Minibinder substitutions against a bacterial GNAT family N-acetyltransferase

The target was a GNAT family N-acetyltransferase from bacteria.

Target sequence: MNHRIVEISPEATIAIRHQVMWPDKPVDYVRLPNDEEGKHYGLFVDDEMVSVISLFITDKQAQFRKFATLQSYQGKGYGTLLLKEVIHVARNLSLDKLWCNARMDKAGYYAKFGMKLTDRTFLKGGIEYVIMEKAIN

Starting minibinder sequence: MSEEERLQKKIRKLENLEDEFEDFFNAITESISIVEYLMKNFDLSKKEKKELEEREKELNEAWKTLFEFAKEVHKMKKMVEKLLKMVRKR

Predicted complex (target, then binder):
């Protein structure tokens, strides 16, 4: 299968964000106030967009958010390819750090990319999250 | 507006608060990152370093307070959800 990763508009992320993350909420629920300031990426397989991620840069640091892969395409490495691209972008921009809000039960996945747990945890909807970060060299 | 609809609206408001808390947790993270950036990239006076250390200390305390607030909002949401189930059974 051919895949390609493309920088996309914030509007192009909405369908996958909604379908994967919050299908029971109104579509506008998945929008971020700072979407227009972000860099957004989509991974396409045979012209179908199957995974999205959003990157928000301040100074020499960036947060990624709304990292979602269509359920039928999960477990096939597409999300991994997309996150690797974001790490590549961070390196090309000479950033110092990449960070995210990780569900605690998904911390192991992010650790494979060199992301480390911090002491900063929080709850959202009864689910435990942790700030995870990666130093970019 | 029915009692069920009133409870559903309250649940949505509490969910919006949970989203706002995530934004505030992220804002605290970003503010701490700014303190770190300034410490690393500028030749600061003793007074300036002390001021930044105080800001970081206060940001960590704000984190703890926000965490406790977020816990209470979640408990309230669970209670309203339980009441909604009771109303729907009647």

All structures and binding changes were computed from models of the interface, and none was measured.

Round 1. E18D+F25M+E30N+F67Y was predicted to weaken binding, so the starting design stayed as the parent sequence. The binder's Asp18 gained a hydrogen bond to the backbone of target Gly125, while Asn30, like the glutamate before it, only grazed the target. Met25 still lay against target Phe122, and Tyr67 kept the old contacts with target Thr121, Phe122 and Leu123. Losing the aromatic ring at binder position 25 may have mattered, but the contacts gave no clear cause.

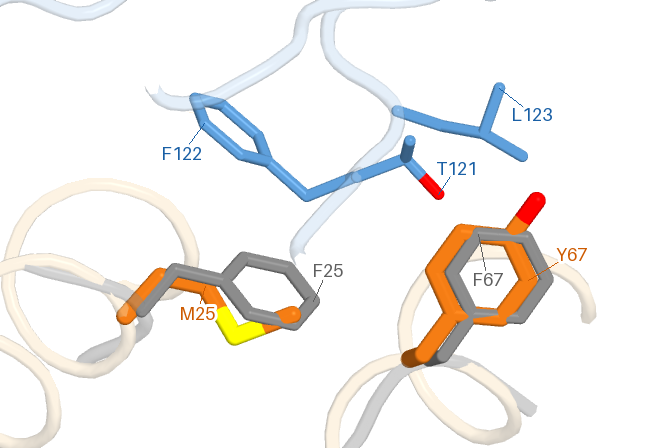
F67Y and F25M beside target Thr121, Phe122 and Leu123, with old side chains in gray, new ones in orange and target residues in blue. Dashes in these pictures mark polar contacts in a single prediction; some don't hold up in repeat predictions, and the text doesn't count them.

Round 2. N16I+E18N+N26T+K71H was expected to give a much weaker binder and was dropped. In the parent sequence, Asn26 rested on target Trp99 and hydrogen-bonded to target Asn101, Lys71 touched target Leu123, and Asn16 and Glu18 made little or no contact. The variant could not be placed reliably on the target. A shorter, branched threonine might not reach Asn101, though that substitution was not tested alone.

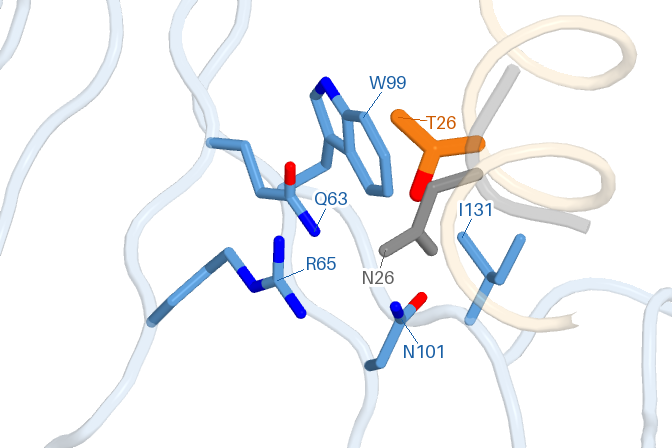
N26T with target Gln63, Arg65, Trp99, Asn101 and Ile131.

Round 3. D19L+E22D was predicted to weaken binding sharply and was not kept. The binder's Asp19 had hydrogen-bonded to target Tyr29 and paired with target Lys124, while its Glu22 had formed salt bridges with target Arg65 and Lys124 and a hydrogen bond to target Asn101. No dependable complex emerged for the variant. Removing one carboxylate and shortening the other probably left this basic patch poorly matched.

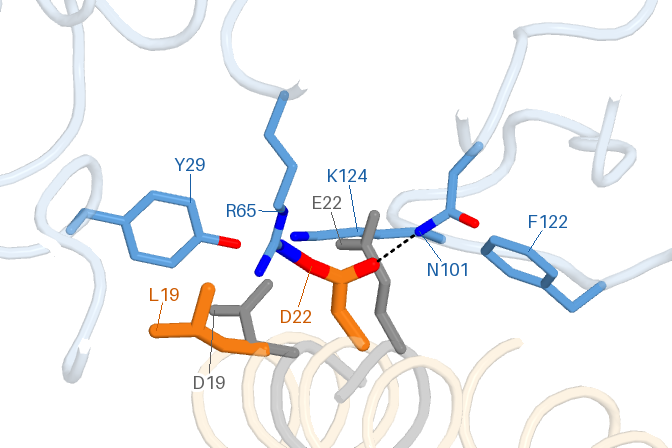
E22D and D19L with target Tyr29, Arg65, Asn101, Phe122 and Lys124.

Round 4. With E15Y, a weaker binder was expected, and the parent sequence stood. The binder's Glu15 had made a salt bridge with target Lys25. Tyr15 still leaned on that lysine but carried no negative charge, which suggested that the charge pairing was worth more than contact alone.

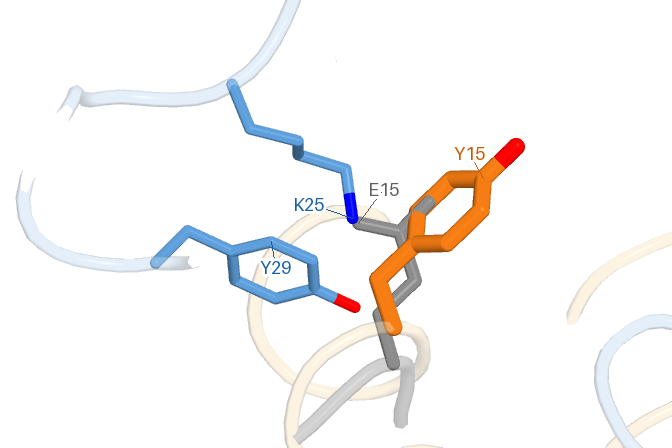
E15Y near target Lys25 and Tyr29.

Round 5. F25N was predicted to weaken binding greatly and was discarded. The binder's Phe25 had sat against target Phe122, and with asparagine there the model found no convincing bound arrangement. This lone substitution pointed to a need for a large nonpolar side chain, since a small polar amide is a poor cover for a phenyl ring.

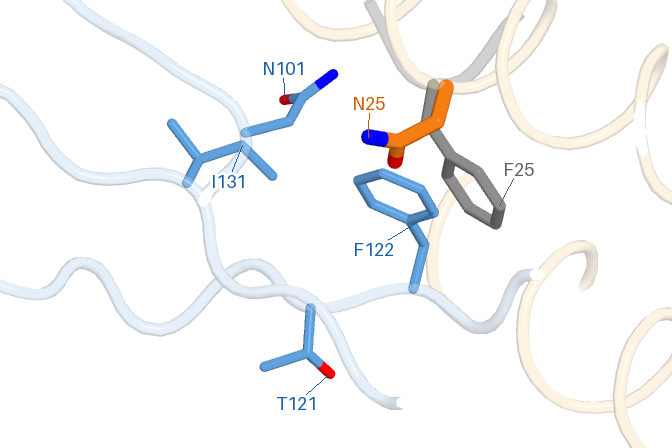
F25N with target Asn101, Thr121, Phe122 and Ile131.

Round 6. A far weaker binder was expected from E22W+K40N, which was set aside. It removed the charges behind the salt bridges from binder Glu22 to target Arg65 and Lys124, and from binder Lys40 to target Asp96. The new complex was too uncertain to read. The lost charges, or a bulky indole in a polar site, could have been responsible.

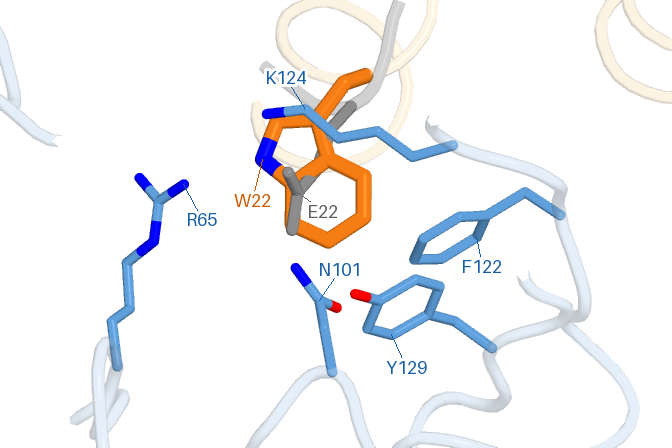
E22W among target Arg65, Asn101, Phe122, Lys124 and Tyr129.

Round 7. E18Q+E22A+F67Y+K77D was predicted to weaken binding severely, leaving the parent sequence in place. The binder's Glu18 and Lys77 had only brushed the target loop around Gly125, and its Phe67 had covered target Thr121 to Leu123. With no trustworthy placement of the variant, the cause stayed open. One candidate was Ala22, which could supply none of the glutamate's salt bridges or side-chain hydrogen bonding.

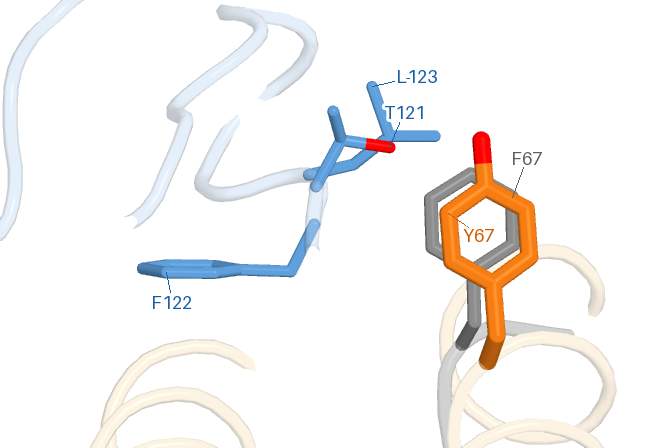
F67Y alongside target Thr121, Phe122 and Leu123.

Round 8. E30R+K77A left predicted binding about the same and was not adopted. On the binder, Arg30 lay more fully on target Trp99 than Glu30 had, Ala77 gave up a faint contact with target Gly125, and Tyr37 picked up target Lys60. Neither original charge seemed essential.

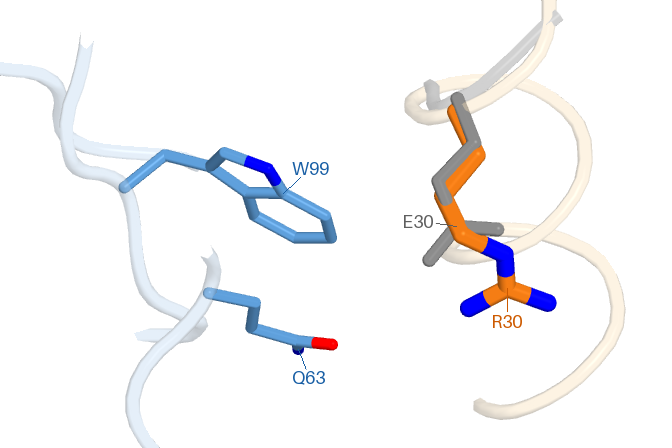
E30R next to target Gln63 and Trp99.

Round 9. F67Q+H74W was predicted to strengthen binding, and the variant became the parent sequence. The binder's Gln67 traded the phenylalanine's packing for hydrogen bonds to the backbone and side chain of target Thr121. Trp74 lost the histidine's hydrogen bond to the backbone of target Gly126, but covered target Leu123 as well as Gly125 and Gly126. Glycines leave the backbone exposed, which may suit a broad, flat ring. Hydrogen bonds also appeared from binder Thr29 to target Arg120 and from binder Glu36 to target Gln61. The two substitutions' contributions could not be separated.

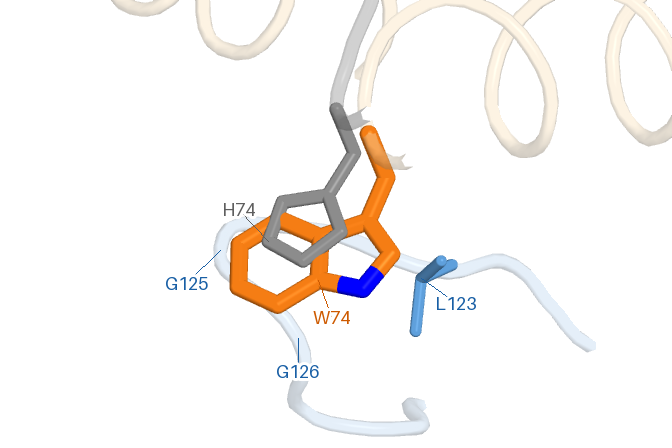
H74W with target Leu123, Gly125 and Gly126.

Round 10. S33N was expected to make a stronger binder and was carried forward. The binder's Ser33 had hydrogen-bonded only to target Gln61. Asn33 kept that partner, added packing and a backbone hydrogen bond with it, and also bonded to target Lys97. The longer amide apparently bridged these polar residues well enough to outweigh the lost bond between binder Glu36 and target Gln61.

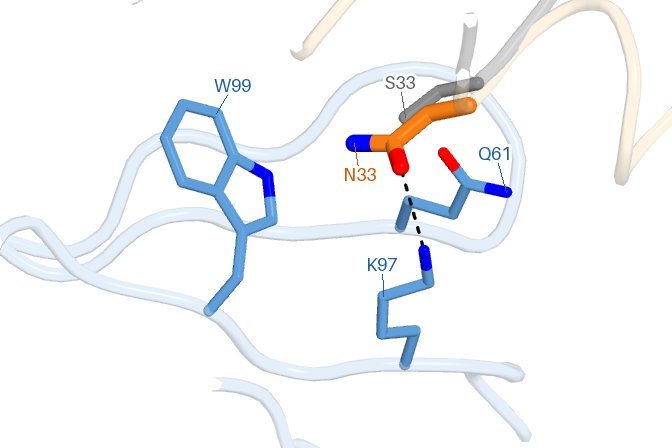
S33N beside target Gln61, Lys97 and Trp99.

Round 11. E22D+F25Y+E30K+N33A was rejected, as it was predicted to weaken binding by a wide margin. In the parent sequence, Glu22 engaged target Asn101, Phe122 and Lys124, Phe25 met target Phe122, Glu30 lay on target Trp99, and Asn33 bonded to target Gln61 and Lys97. The variant gave no reliable complex. Shortening the acid and removing the amide were plausible causes, but no single substitution could be blamed.

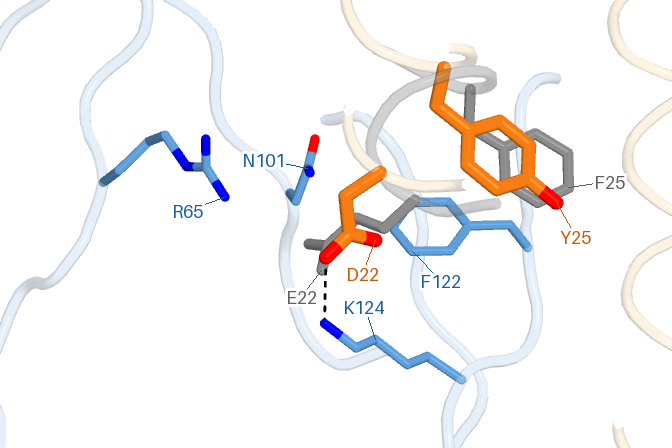
E22D and F25Y with target Arg65, Asn101, Phe122 and Lys124.

Round 12. N26I+A70H was expected to be a much weaker binder and went no further. The binder's Ile26 touched target Asn101 but lost the asparagine's hydrogen bond to it, along with the contact with target Trp99. Where Ala70 had scarcely reached target Leu123, His70 pressed against it and bonded to its backbone, while binder Trp74 lost its hold on target Leu123 and Gly125. Either the missing amide or competition between the two rings may have done the damage.

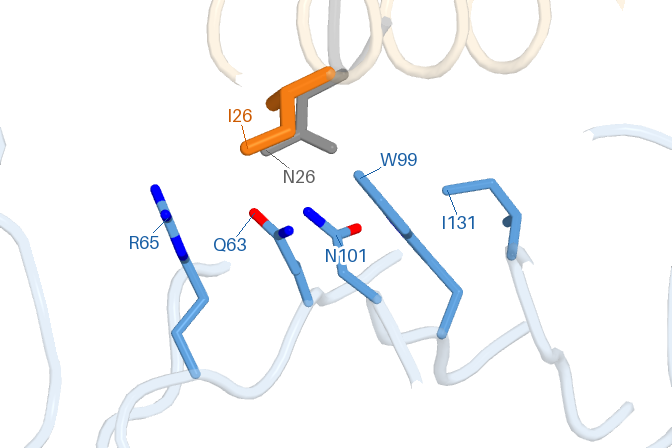
N26I among target Gln63, Arg65, Trp99, Asn101 and Ile131.

Round 13. E22K was predicted to weaken binding, so the glutamate was retained. The binder's Lys22 still lay against target Phe122 and Lys124, but the salt bridge to Lys124 and the hydrogen bond to target Asn101 were gone. Its positive charge now sat near target Arg65 and Lys124, where repulsion was likely. The setback was smaller than in the combined rounds that altered Glu22, a reason not to pin those on this position alone.

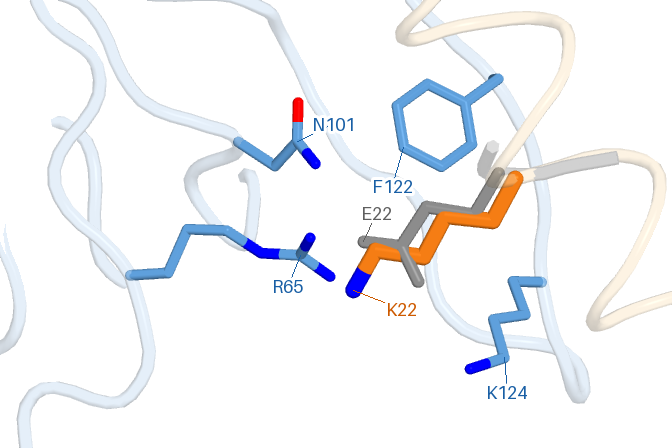
E22K near target Arg65, Asn101, Phe122 and Lys124.

Round 14. F24M+E30Q was predicted to leave binding essentially unchanged, and the parent sequence was kept. Binder position 24 had no lasting target contact with either side chain, and Gln30 only skimmed target Trp99, where Glu30 had rested. Binder Asn26 gained a hydrogen bond to target Gln63, perhaps offsetting contacts lost with target Asp59, Gln61 and Asp96.

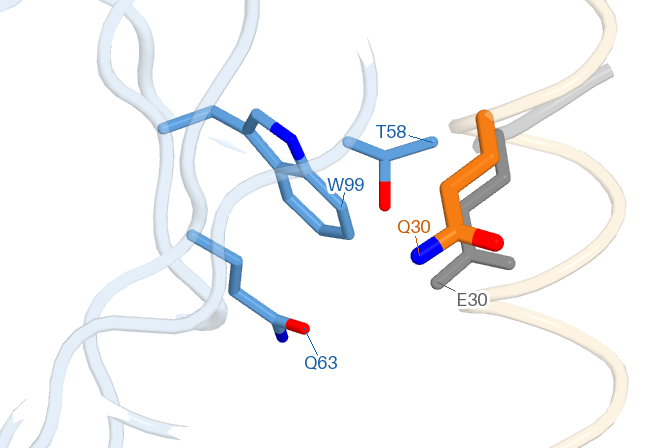
E30Q with target Thr58, Gln63 and Trp99.

Round 15. E18T+W63D gave what was expected to be a weaker binder and was dropped. The binder's Trp63 had spanned target Arg120, Thr121, Phe122 and Ile131 and bonded to the Thr121 backbone, whereas Asp63 reached only Arg120. Thr18 lost the glutamate's hydrogen bond to the backbone of target Gly125. Polar contacts elsewhere were both gained and lost. Giving up the broad indole surface seemed the likeliest cost, although it was not isolated.

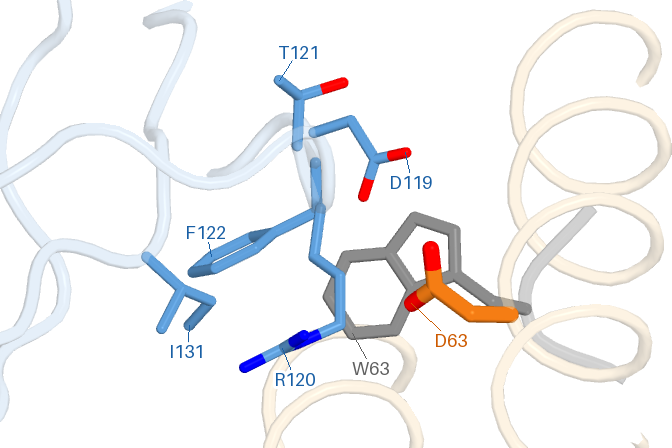
W63D with target Asp119, Arg120, Thr121, Phe122 and Ile131.

Round 16. E15D+D23E+E30Q+M79A was predicted to strengthen binding, and all four substitutions entered the parent sequence. The binder's Asp15 preserved the salt bridge with target Lys25, and Glu23 formed one with target Arg65, which the shorter Asp23 had not done. Binder Glu22 also paired with Arg65 again. Gln30 exchanged contact with target Trp99 for packing and a backbone hydrogen bond with target Gln61, while binder position 79 stayed out of contact. Since E30Q had brought no gain in round 14, the added pairing with Arg65 was an attractive but unproven explanation.

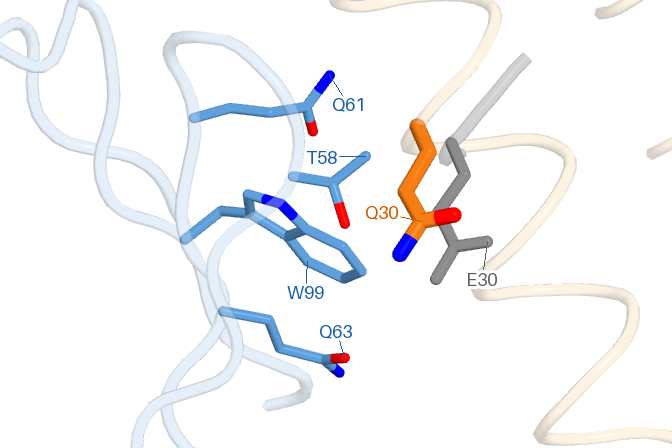
E30Q beside target Thr58, Gln61, Gln63 and Trp99.

Round 17. K9L made no appreciable difference to predicted binding and was not kept. Neither lysine nor leucine at binder position 9 held a contact with the target, consistent with a site outside the interface.

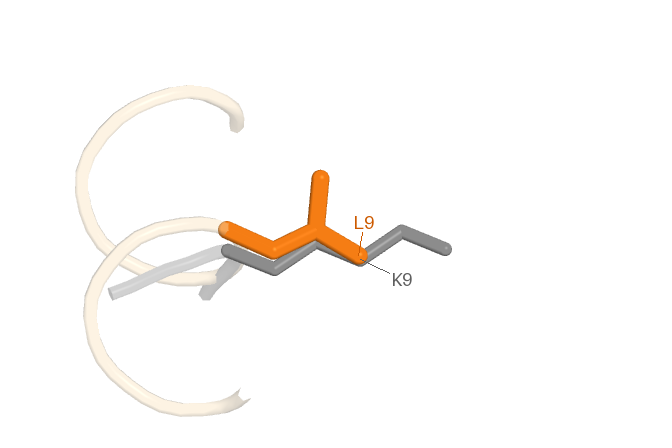
K9L on the binder, with no target residue near enough to be drawn.

Round 18. A27K was expected to bind about as well as the parent sequence, which was retained. Neither side chain at binder position 27 engaged the target steadily. The hydrogen bond from binder Thr29 to target Arg120 disappeared without evident cost.

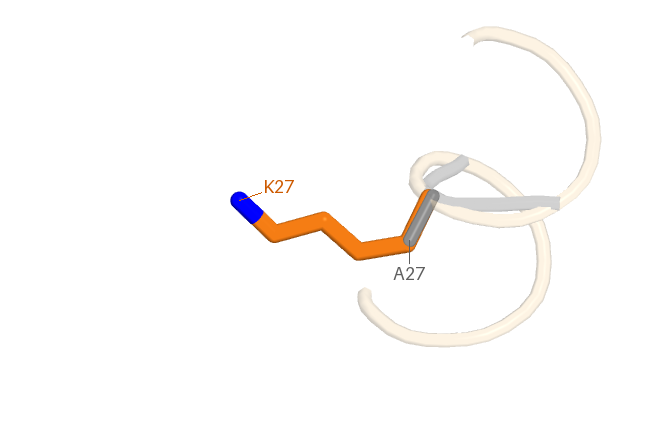
A27K on the binder, with no target residue within drawing range.

The best design came from round 16 and was expected to be a much stronger binder than the start. It carried E15D+D23E+E30Q+S33N+F67Q+H74W+M79A, and its interface was predicted with confidence.

Final sequence: MSEEERLQKKIRKLDNLEDEFEEFFNAITQSINIVEYLMKNFDLSKKEKKELEEREKELNEAWKTLQEFAKEVWKMKKAVEKLLKMVRKR

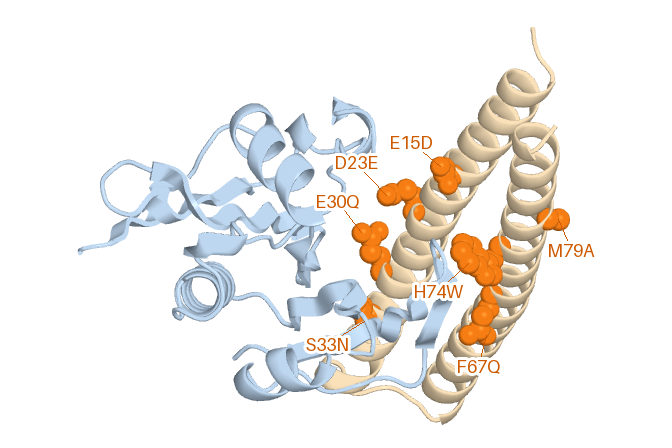
The whole final complex, with the target in pale blue, the binder in pale orange and side chains that differ from the start as orange spheres.

On the binder's first helix, the predictions favored acids facing the target's basic residues: Asp or Glu at position 15 for target Lys25, Asp19 and Glu22 for target Lys124, and Glu22 and Glu23 for target Arg65. They favored Phe25 against target Phe122, followed by amides: Asn26 for target Gln63, Trp99 and Asn101, and Asn33 for target Gln61 and Lys97. The binder's Glu36 and Lys40 completed this face by pairing with target Lys97 and Asp96, respectively. Single substitutions gave the firmest evidence at binder positions 15, 22, 25 and 33.

On the second helix, the favored arrangement had Trp63 across the target strand from Arg120 to Phe122, Gln67 bonded to target Thr121, and Trp74 over target Leu123, Gly125 and Gly126. Binder positions 9, 24, 27, 77 and 79 tolerated at least one substitution, and position 30 accepted Glu, Arg or Gln. The predictions argued against losing the acid at binder position 15, placing a positive charge at 22, or putting a small polar residue at 25. Less directly, they also disfavored other replacements of Glu22, branched side chains at 26, and giving up the large ring at 63.